Designing an antibody against a bacterial GAF domain

The target is a GAF domain-containing protein from Pseudomonadota, possibly just one domain of it: MSTLLCKVMAFQPQEGDFLMIAGVGWKPGYVGHARAGADLESPAGFAFQTRRAVISNHLQAEARFRTPRILADHNVKRAINVVLLVADEPYGVLEVDSPLDGRFTEADLAFMRPLPIS

The starting binder is an antibody Fv: VH: EVQLVESGGSVVQPGRALRLSCAASGITSSDPGMYWVRQAPGKGLEWLGVIFFVGGLKYYADSVKGRFTISRDNSKNTLYLQMNSLRIEDTAVYYCAKDYGGYSPSYGDLGVWGQGTTVTVSS VL: QSVLTQPRSVSGSPGQSVTISCTGTSSDVDDSEYVSWYQQHPGKAPKFMIYDNSNRPSGVPDRFSGSKSGNTASLIISGLQAEDEADYYCSSASPRTALVFGGGTQLTVL

The site runs along a target helix carrying Phe46, Phe48, Gln49 and Thr50, continues into Arg51 and Arg52, and takes in loops around Leu40, Arg64 and Asp88. Binder residues are marked HC (heavy chain) or LC (light chain), numbered sequentially along each, and unmarked residues belong to the target. Every structure and every effect of a mutation here is computed, not measured. Each round mutates the working design, meaning the best so far.

Is the variant with HC Ser29 to Thr, HC Phe52 to Leu and HC Leu57 to Tyr predicted to bind more strongly? No, it appears comparable. HC Thr29 in CDR-H1 loses the hydrogen bond to Glu89. In CDR-H2, HC Leu52 keeps Leu40 and Gln49 but lets go of Thr50, while HC Tyr57 leaves Gln49 to lie against Ala38 and Asp39 and hydrogen bond to the Gly16 and Ala38 backbones. The pose shifts, and gains and losses may cancel.

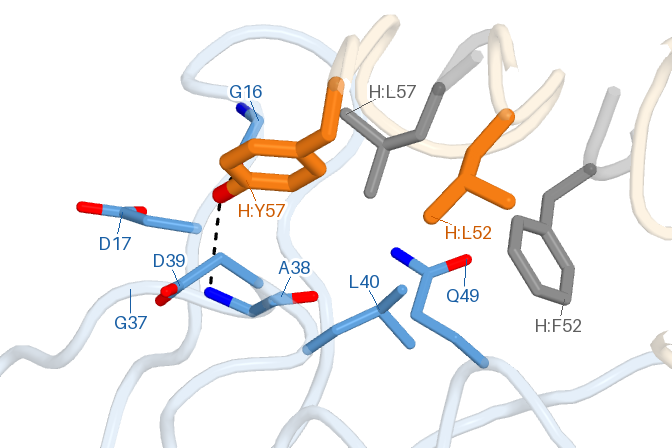
HC Leu57 to Tyr and HC Phe52 to Leu near Ala38, Leu40 and Gln49, with old side chains gray, new ones orange and target residues blue. The close-ups each come from a single predicted structure, whose polar contacts are dashed; the text goes by what most predictions agree on, which may be fewer bonds.

Should HC Tyr59 to Ile be considered a downgrade? Yes, a large predicted one, with no reliable pose. This CDR-H2 tyrosine rests against Leu40 and hydrogen bonds to its backbone. Isoleucine is hydrophobic too, but it is shorter and has no hydroxyl, so it probably cannot anchor that loop.

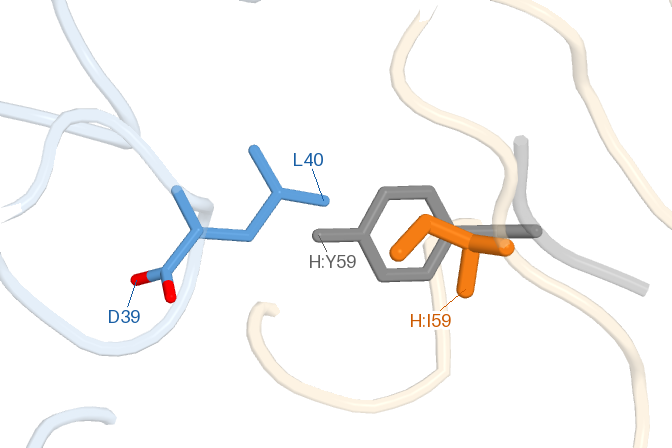
HC Tyr59 to Ile beside Asp39 and Leu40.

Is HC Ser30 to Tyr expected to bind better or worse? Neither, it is about the same. This CDR-H1 position keeps its backbone hydrogen bond to Arg51 and its contact with Asp88. The ring also reaches Leu85, to no evident benefit.

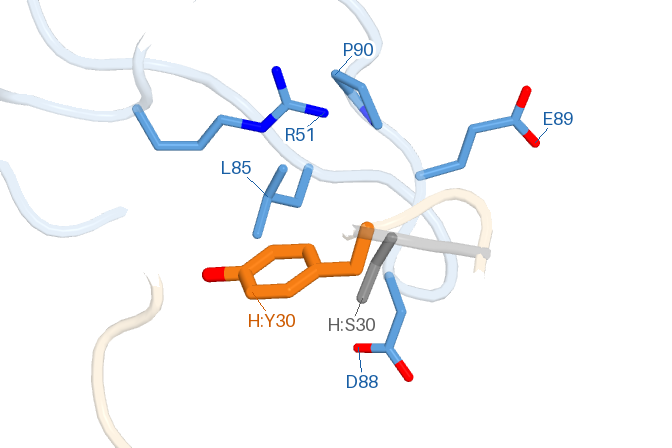
HC Ser30 to Tyr near Arg51, Leu85 and Asp88.

Does pairing HC Tyr59 to Phe with HC Tyr107 to Thr strengthen predicted binding? No, it appears far weaker, and the binder finds no dependable position. HC Phe59 lacks the hydroxyl that bonds to Leu40, and HC Thr107 removes a CDR-H3 ring that lay against Thr50 and Arg52. Either loss could be responsible.

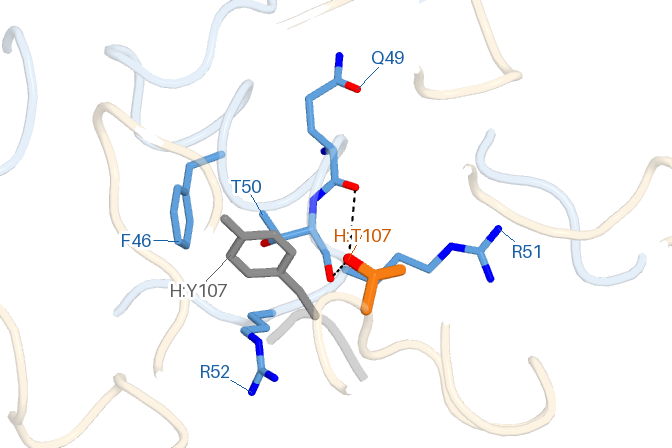
HC Tyr107 to Thr near Thr50, Arg51 and Arg52.

Would HC Tyr59 to Phe with HC Ser104 to Thr be a step down? Yes, a steep one in the prediction, again without a trustworthy pose. HC Ser104 in CDR-H3 has no steady target contact, so suspicion falls on the missing HC Tyr59 hydroxyl, although phenylalanine is not tested alone.

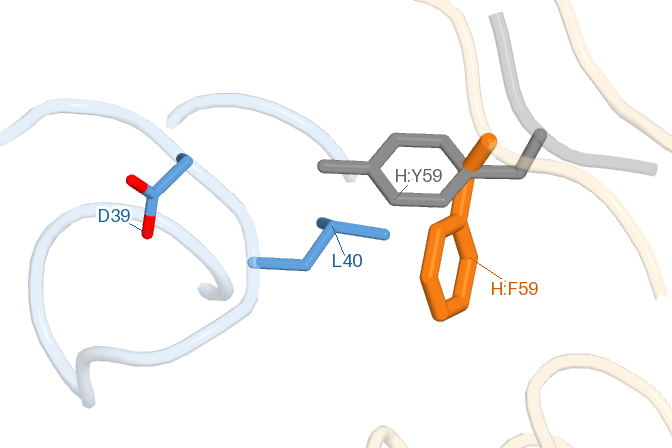
HC Tyr59 to Phe beside Asp39 and Leu40.

Suppose we could order HC Ser30 to Gly: should we expect better or worse binding? Neither, the prediction hardly moves. Glycine gives up Asp88 but keeps the backbone hydrogen bond to Arg51. With serine, tyrosine and glycine all comparable, the side chain here seems to matter little.

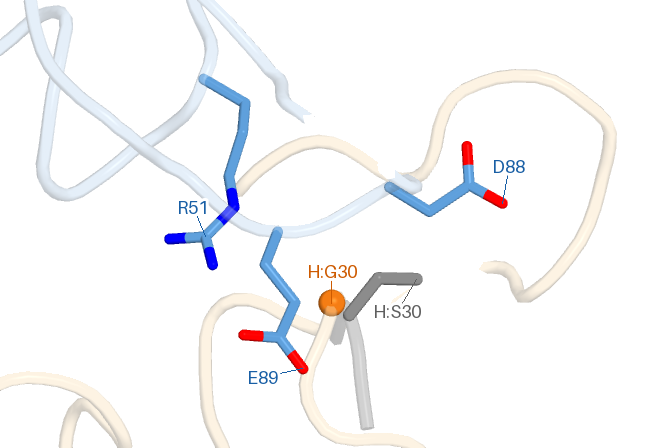
HC Ser30 to Gly near Arg51 and Asp88.

Is the variant with HC Gly55 to Ser and LC Glu33 to Phe predicted to bind more strongly? Yes, far more strongly, and it becomes the working design. HC Gly55 in CDR-H2 had no steady contact, whereas the serine hydrogen bonds to Gln49, whose amide suits a small polar partner. LC position 33 in CDR-L1 makes no steady contact before or after. Elsewhere LC Asp31 gains Ile55, while HC Phe52 loses Thr50 and HC Leu57 loses Gln49. The new hydrogen bond is the most visible explanation, but the two mutations are not separated.

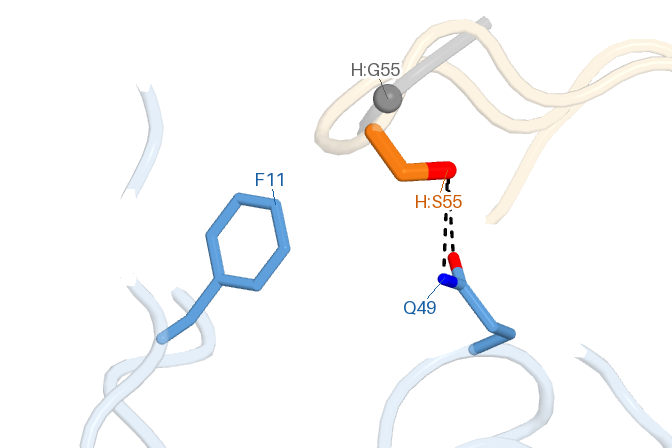
HC Gly55 to Ser near Phe11 and Gln49.

Does HC Phe52 to Tyr count as a downgrade from this working design? Yes, the predicted loss is large. The ring still covers Leu40 and Gln49 and adds Thr50, but HC Tyr107 loses its backbone-to-backbone hydrogen bond with Thr50. The added hydroxyl may crowd this spot and disturb that pairing.

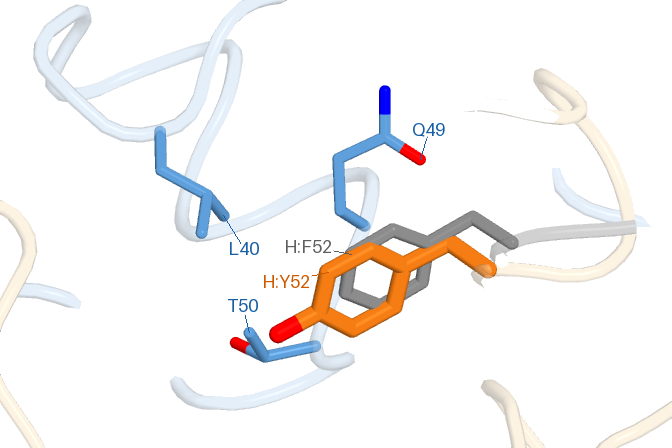
HC Phe52 to Tyr among Leu40, Gln49 and Thr50.

Are HC Pro32 to Ile, HC Asp109 to Asn and LC Asp30 to Gly together expected to help or hurt? Neither, they come out about even. HC Ile32 in CDR-H1 lies against Arg51 as the proline did. Neutral HC Asn109 in CDR-H3 gives up a salt bridge and only grazes Arg52. LC position 30 has no steady contact either way, though nearby LC Ser32 loses its hydrogen bond to Arg64. We keep the working design.

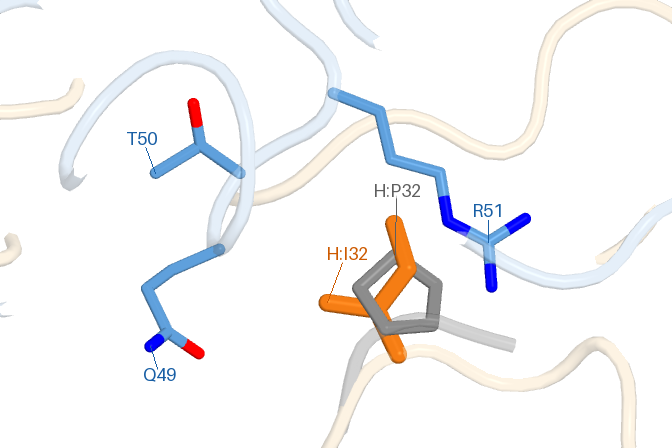
HC Pro32 to Ile near Thr50 and Arg51.

Is predicted binding stronger with HC Pro32 to Ile, HC Gly33 to Ala and HC Asp109 to Asn? Yes, it appears stronger, and all three carry forward. HC Ile32 again meets Arg51, the HC salt bridge to Arg52 again goes, and LC Asp31 loses Ile55 and Arg103. HC Ala33 has no steady target contact, so the contacts do not explain the gain. Alanine might stiffen CDR-H1, but this round also differs from the previous one in keeping LC Asp30.

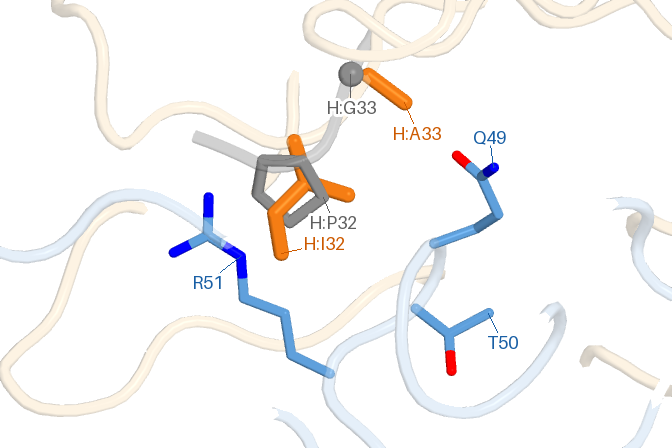
HC Pro32 to Ile and HC Gly33 to Ala near Thr50 and Arg51.

Should we regard HC Phe52 to Leu, HC Ser106 to Asn and LC Asp28 to Glu as a downgrade? Yes, a major predicted one. HC Leu52 retains Leu40 and Gln49, but HC Asn106 in CDR-H3 only brushes Arg52, where the serine fitted against it. LC Glu28 in CDR-L1, previously an aspartate without steady contact, brings its negative charge close to Glu62. The backbone bond between HC Tyr107 and Thr50 also disappears. HC Leu52 was tolerated in the first round's combination, so it cannot simply take the blame.

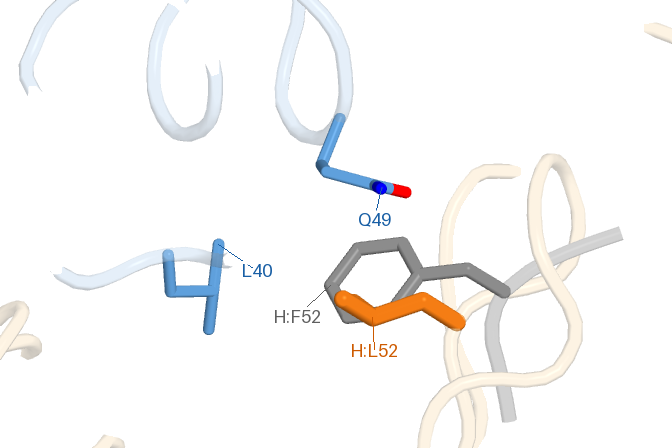
HC Phe52 to Leu beside Leu40 and Gln49.

Would HC Pro105 to Arg, HC Tyr107 to Asp and LC Ser32 to Thr be expected to bind better or worse? Much worse, with no credible pose. The proline sat at the edge of Arg51, where another arginine could be repelled. Aspartate removes the ring resting on Thr50, and threonine might disturb the LC Ser32 hydrogen bond to Arg64. Any of these could contribute.

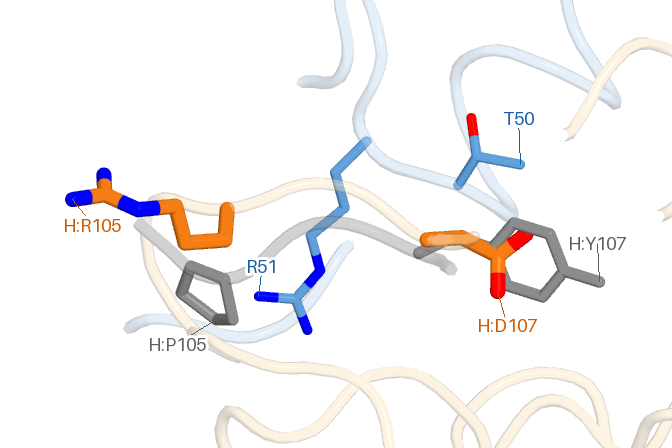
HC Tyr107 to Asp and HC Pro105 to Arg near Thr50 and Arg51.

Is HC Tyr107 to Phe with LC Asp30 to Gly predicted to bind more tightly? No, it appears comparable. HC Phe107 preserves the packing on Thr50 and the backbone hydrogen bonds to Thr50 and Arg52. LC Gly30 gives up the salt bridge that the aspartate makes with Arg64 in this working design, while LC Asp31 regains one with Arg103, perhaps compensating.

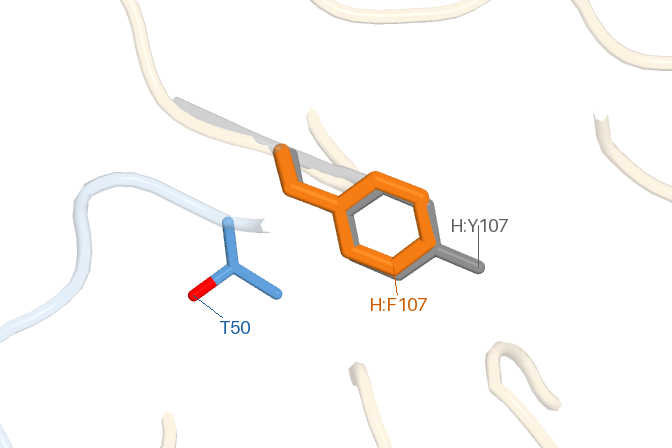
HC Tyr107 to Phe beside Thr50.

Is HC Tyr107 to Phe on its own a downgrade? No, essentially a lateral move in the prediction. The same contacts with Thr50 and Arg52 survive, so the hydroxyl looks dispensable here. The similar result in the previous round suggests that the LC Asp30 salt bridge is dispensable too.

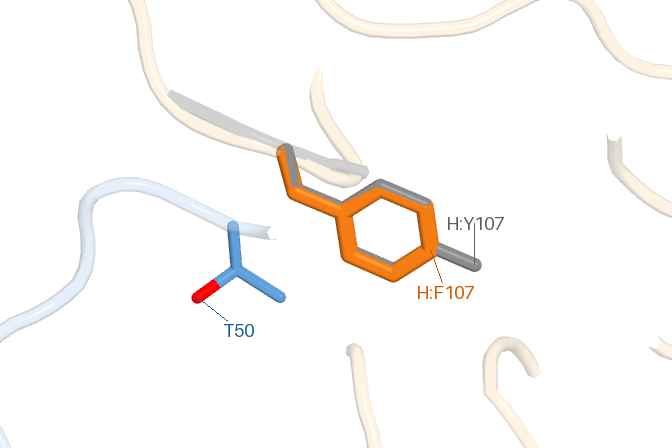
HC Tyr107 to Phe, as a single mutation, beside Thr50.

If we were ordering HC Val54 to Ala, should we expect better or worse binding? Better: predicted binding improves, and this becomes the working design. The CDR-H2 valine touched Phe11, Phe48 and Pro90, and alanine keeps the latter two. HC Ile32 and HC Phe52 now both reach Thr50, and HC Ser29 trades its hydrogen bond to Glu89 for a backbone one to Arg51. A smaller side chain in this hydrophobic patch may let the neighboring loops settle against the helix.

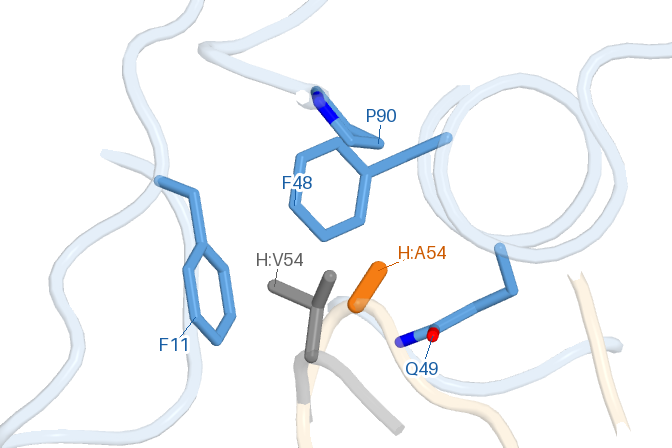
HC Val54 to Ala among Phe11, Phe48 and Pro90.

Do HC Tyr103 to Glu and HC Tyr107 to Phe raise predicted binding? No, it appears similar. HC position 103 in CDR-H3 has no steady contact with either side chain. HC Phe107 keeps the tyrosine's contacts and restores the backbone bond to Thr50, which this working design lacks, while HC Ile32 slips off Thr50. That bond evidently does not decide the outcome alone.

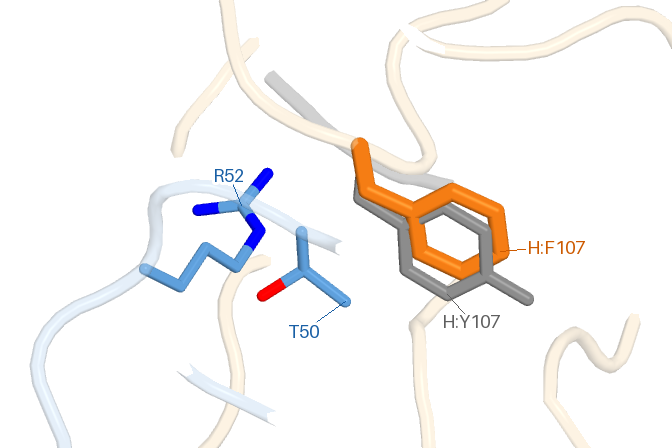
HC Tyr107 to Phe near Thr50 and Arg52.

Should HC Ile32 to Val with HC Ser55 to Ala be considered a downgrade? Yes, predicted binding drops. HC Val32 still touches Thr50 and Arg51. HC Ala55 stays against Phe11 but cannot hydrogen bond to Gln49, and although HC Tyr59 picks up a bond to Gln49, it seems not to compensate. This supports a role for the serine hydroxyl, though the shorter valine may also cost something.

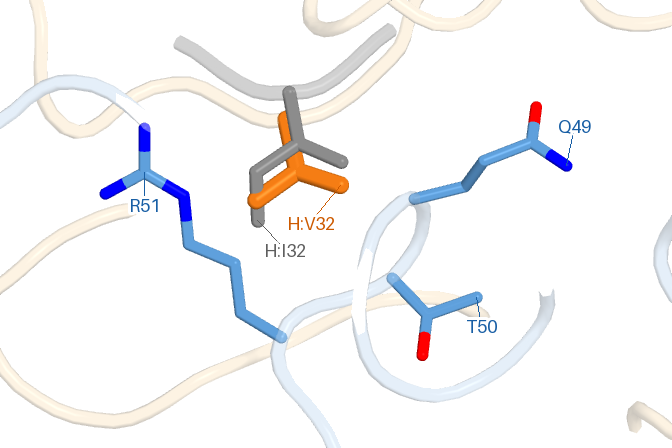
HC Ile32 to Val near Thr50 and Arg51.

The best design overall carries HC Pro32 to Ile, HC Gly33 to Ala, HC Val54 to Ala, HC Gly55 to Ser, HC Asp109 to Asn and LC Glu33 to Phe. It has a confidently modelled interface and is predicted to bind far better than the start: VH: EVQLVESGGSVVQPGRALRLSCAASGITSSDIAMYWVRQAPGKGLEWLGVIFFASGLKYYADSVKGRFTISRDNSKNTLYLQMNSLRIEDTAVYYCAKDYGGYSPSYGNLGVWGQGTTVTVSS VL: QSVLTQPRSVSGSPGQSVTISCTGTSSDVDDSFYVSWYQQHPGKAPKFMIYDNSNRPSGVPDRFSGSKSGNTASLIISGLQAEDEADYYCSSASPRTALVFGGGTQLTVL

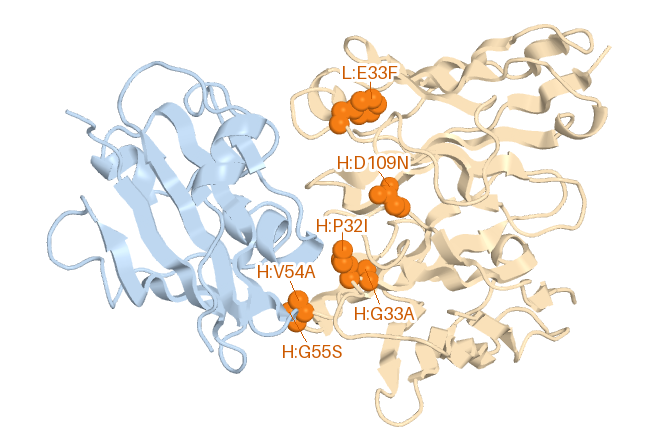
The whole final complex, with the target pale blue, the binder pale orange and side chains that differ from the start as orange spheres.

The predictions favor a binder that fits closely around Leu40 and the stretch from Phe48 to Arg52. CDR-H2 carries much of this, with tyrosine at HC 59 bonding to the Leu40 backbone, phenylalanine at HC 52 over Leu40, Gln49 and Thr50, a small alanine at HC 54 against Phe48 and Pro90, and probably serine at HC 55 for Gln49. HC 107 suits an aromatic ring on Thr50, with or without a hydroxyl. HC Ile32 against Thr50 and Arg51 is favored in combination with HC Ala33 and HC Asn109. On the light chain, the best model has LC Asp52 pairing with Arg52, LC Arg96 with Glu41, and LC Pro95 resting on Phe46 and Phe65, though none of these is varied.

The predictions argue most clearly against replacing HC Tyr59 or adding a hydroxyl to HC Phe52. On evidence from combined mutations only, they also discourage small polar residues at HC 107 and like charges near Arg51 or Glu62. Extra bulk at HC 30 brings no predicted gain, and the salt bridges from HC Asp109 and LC Asp30 appear expendable.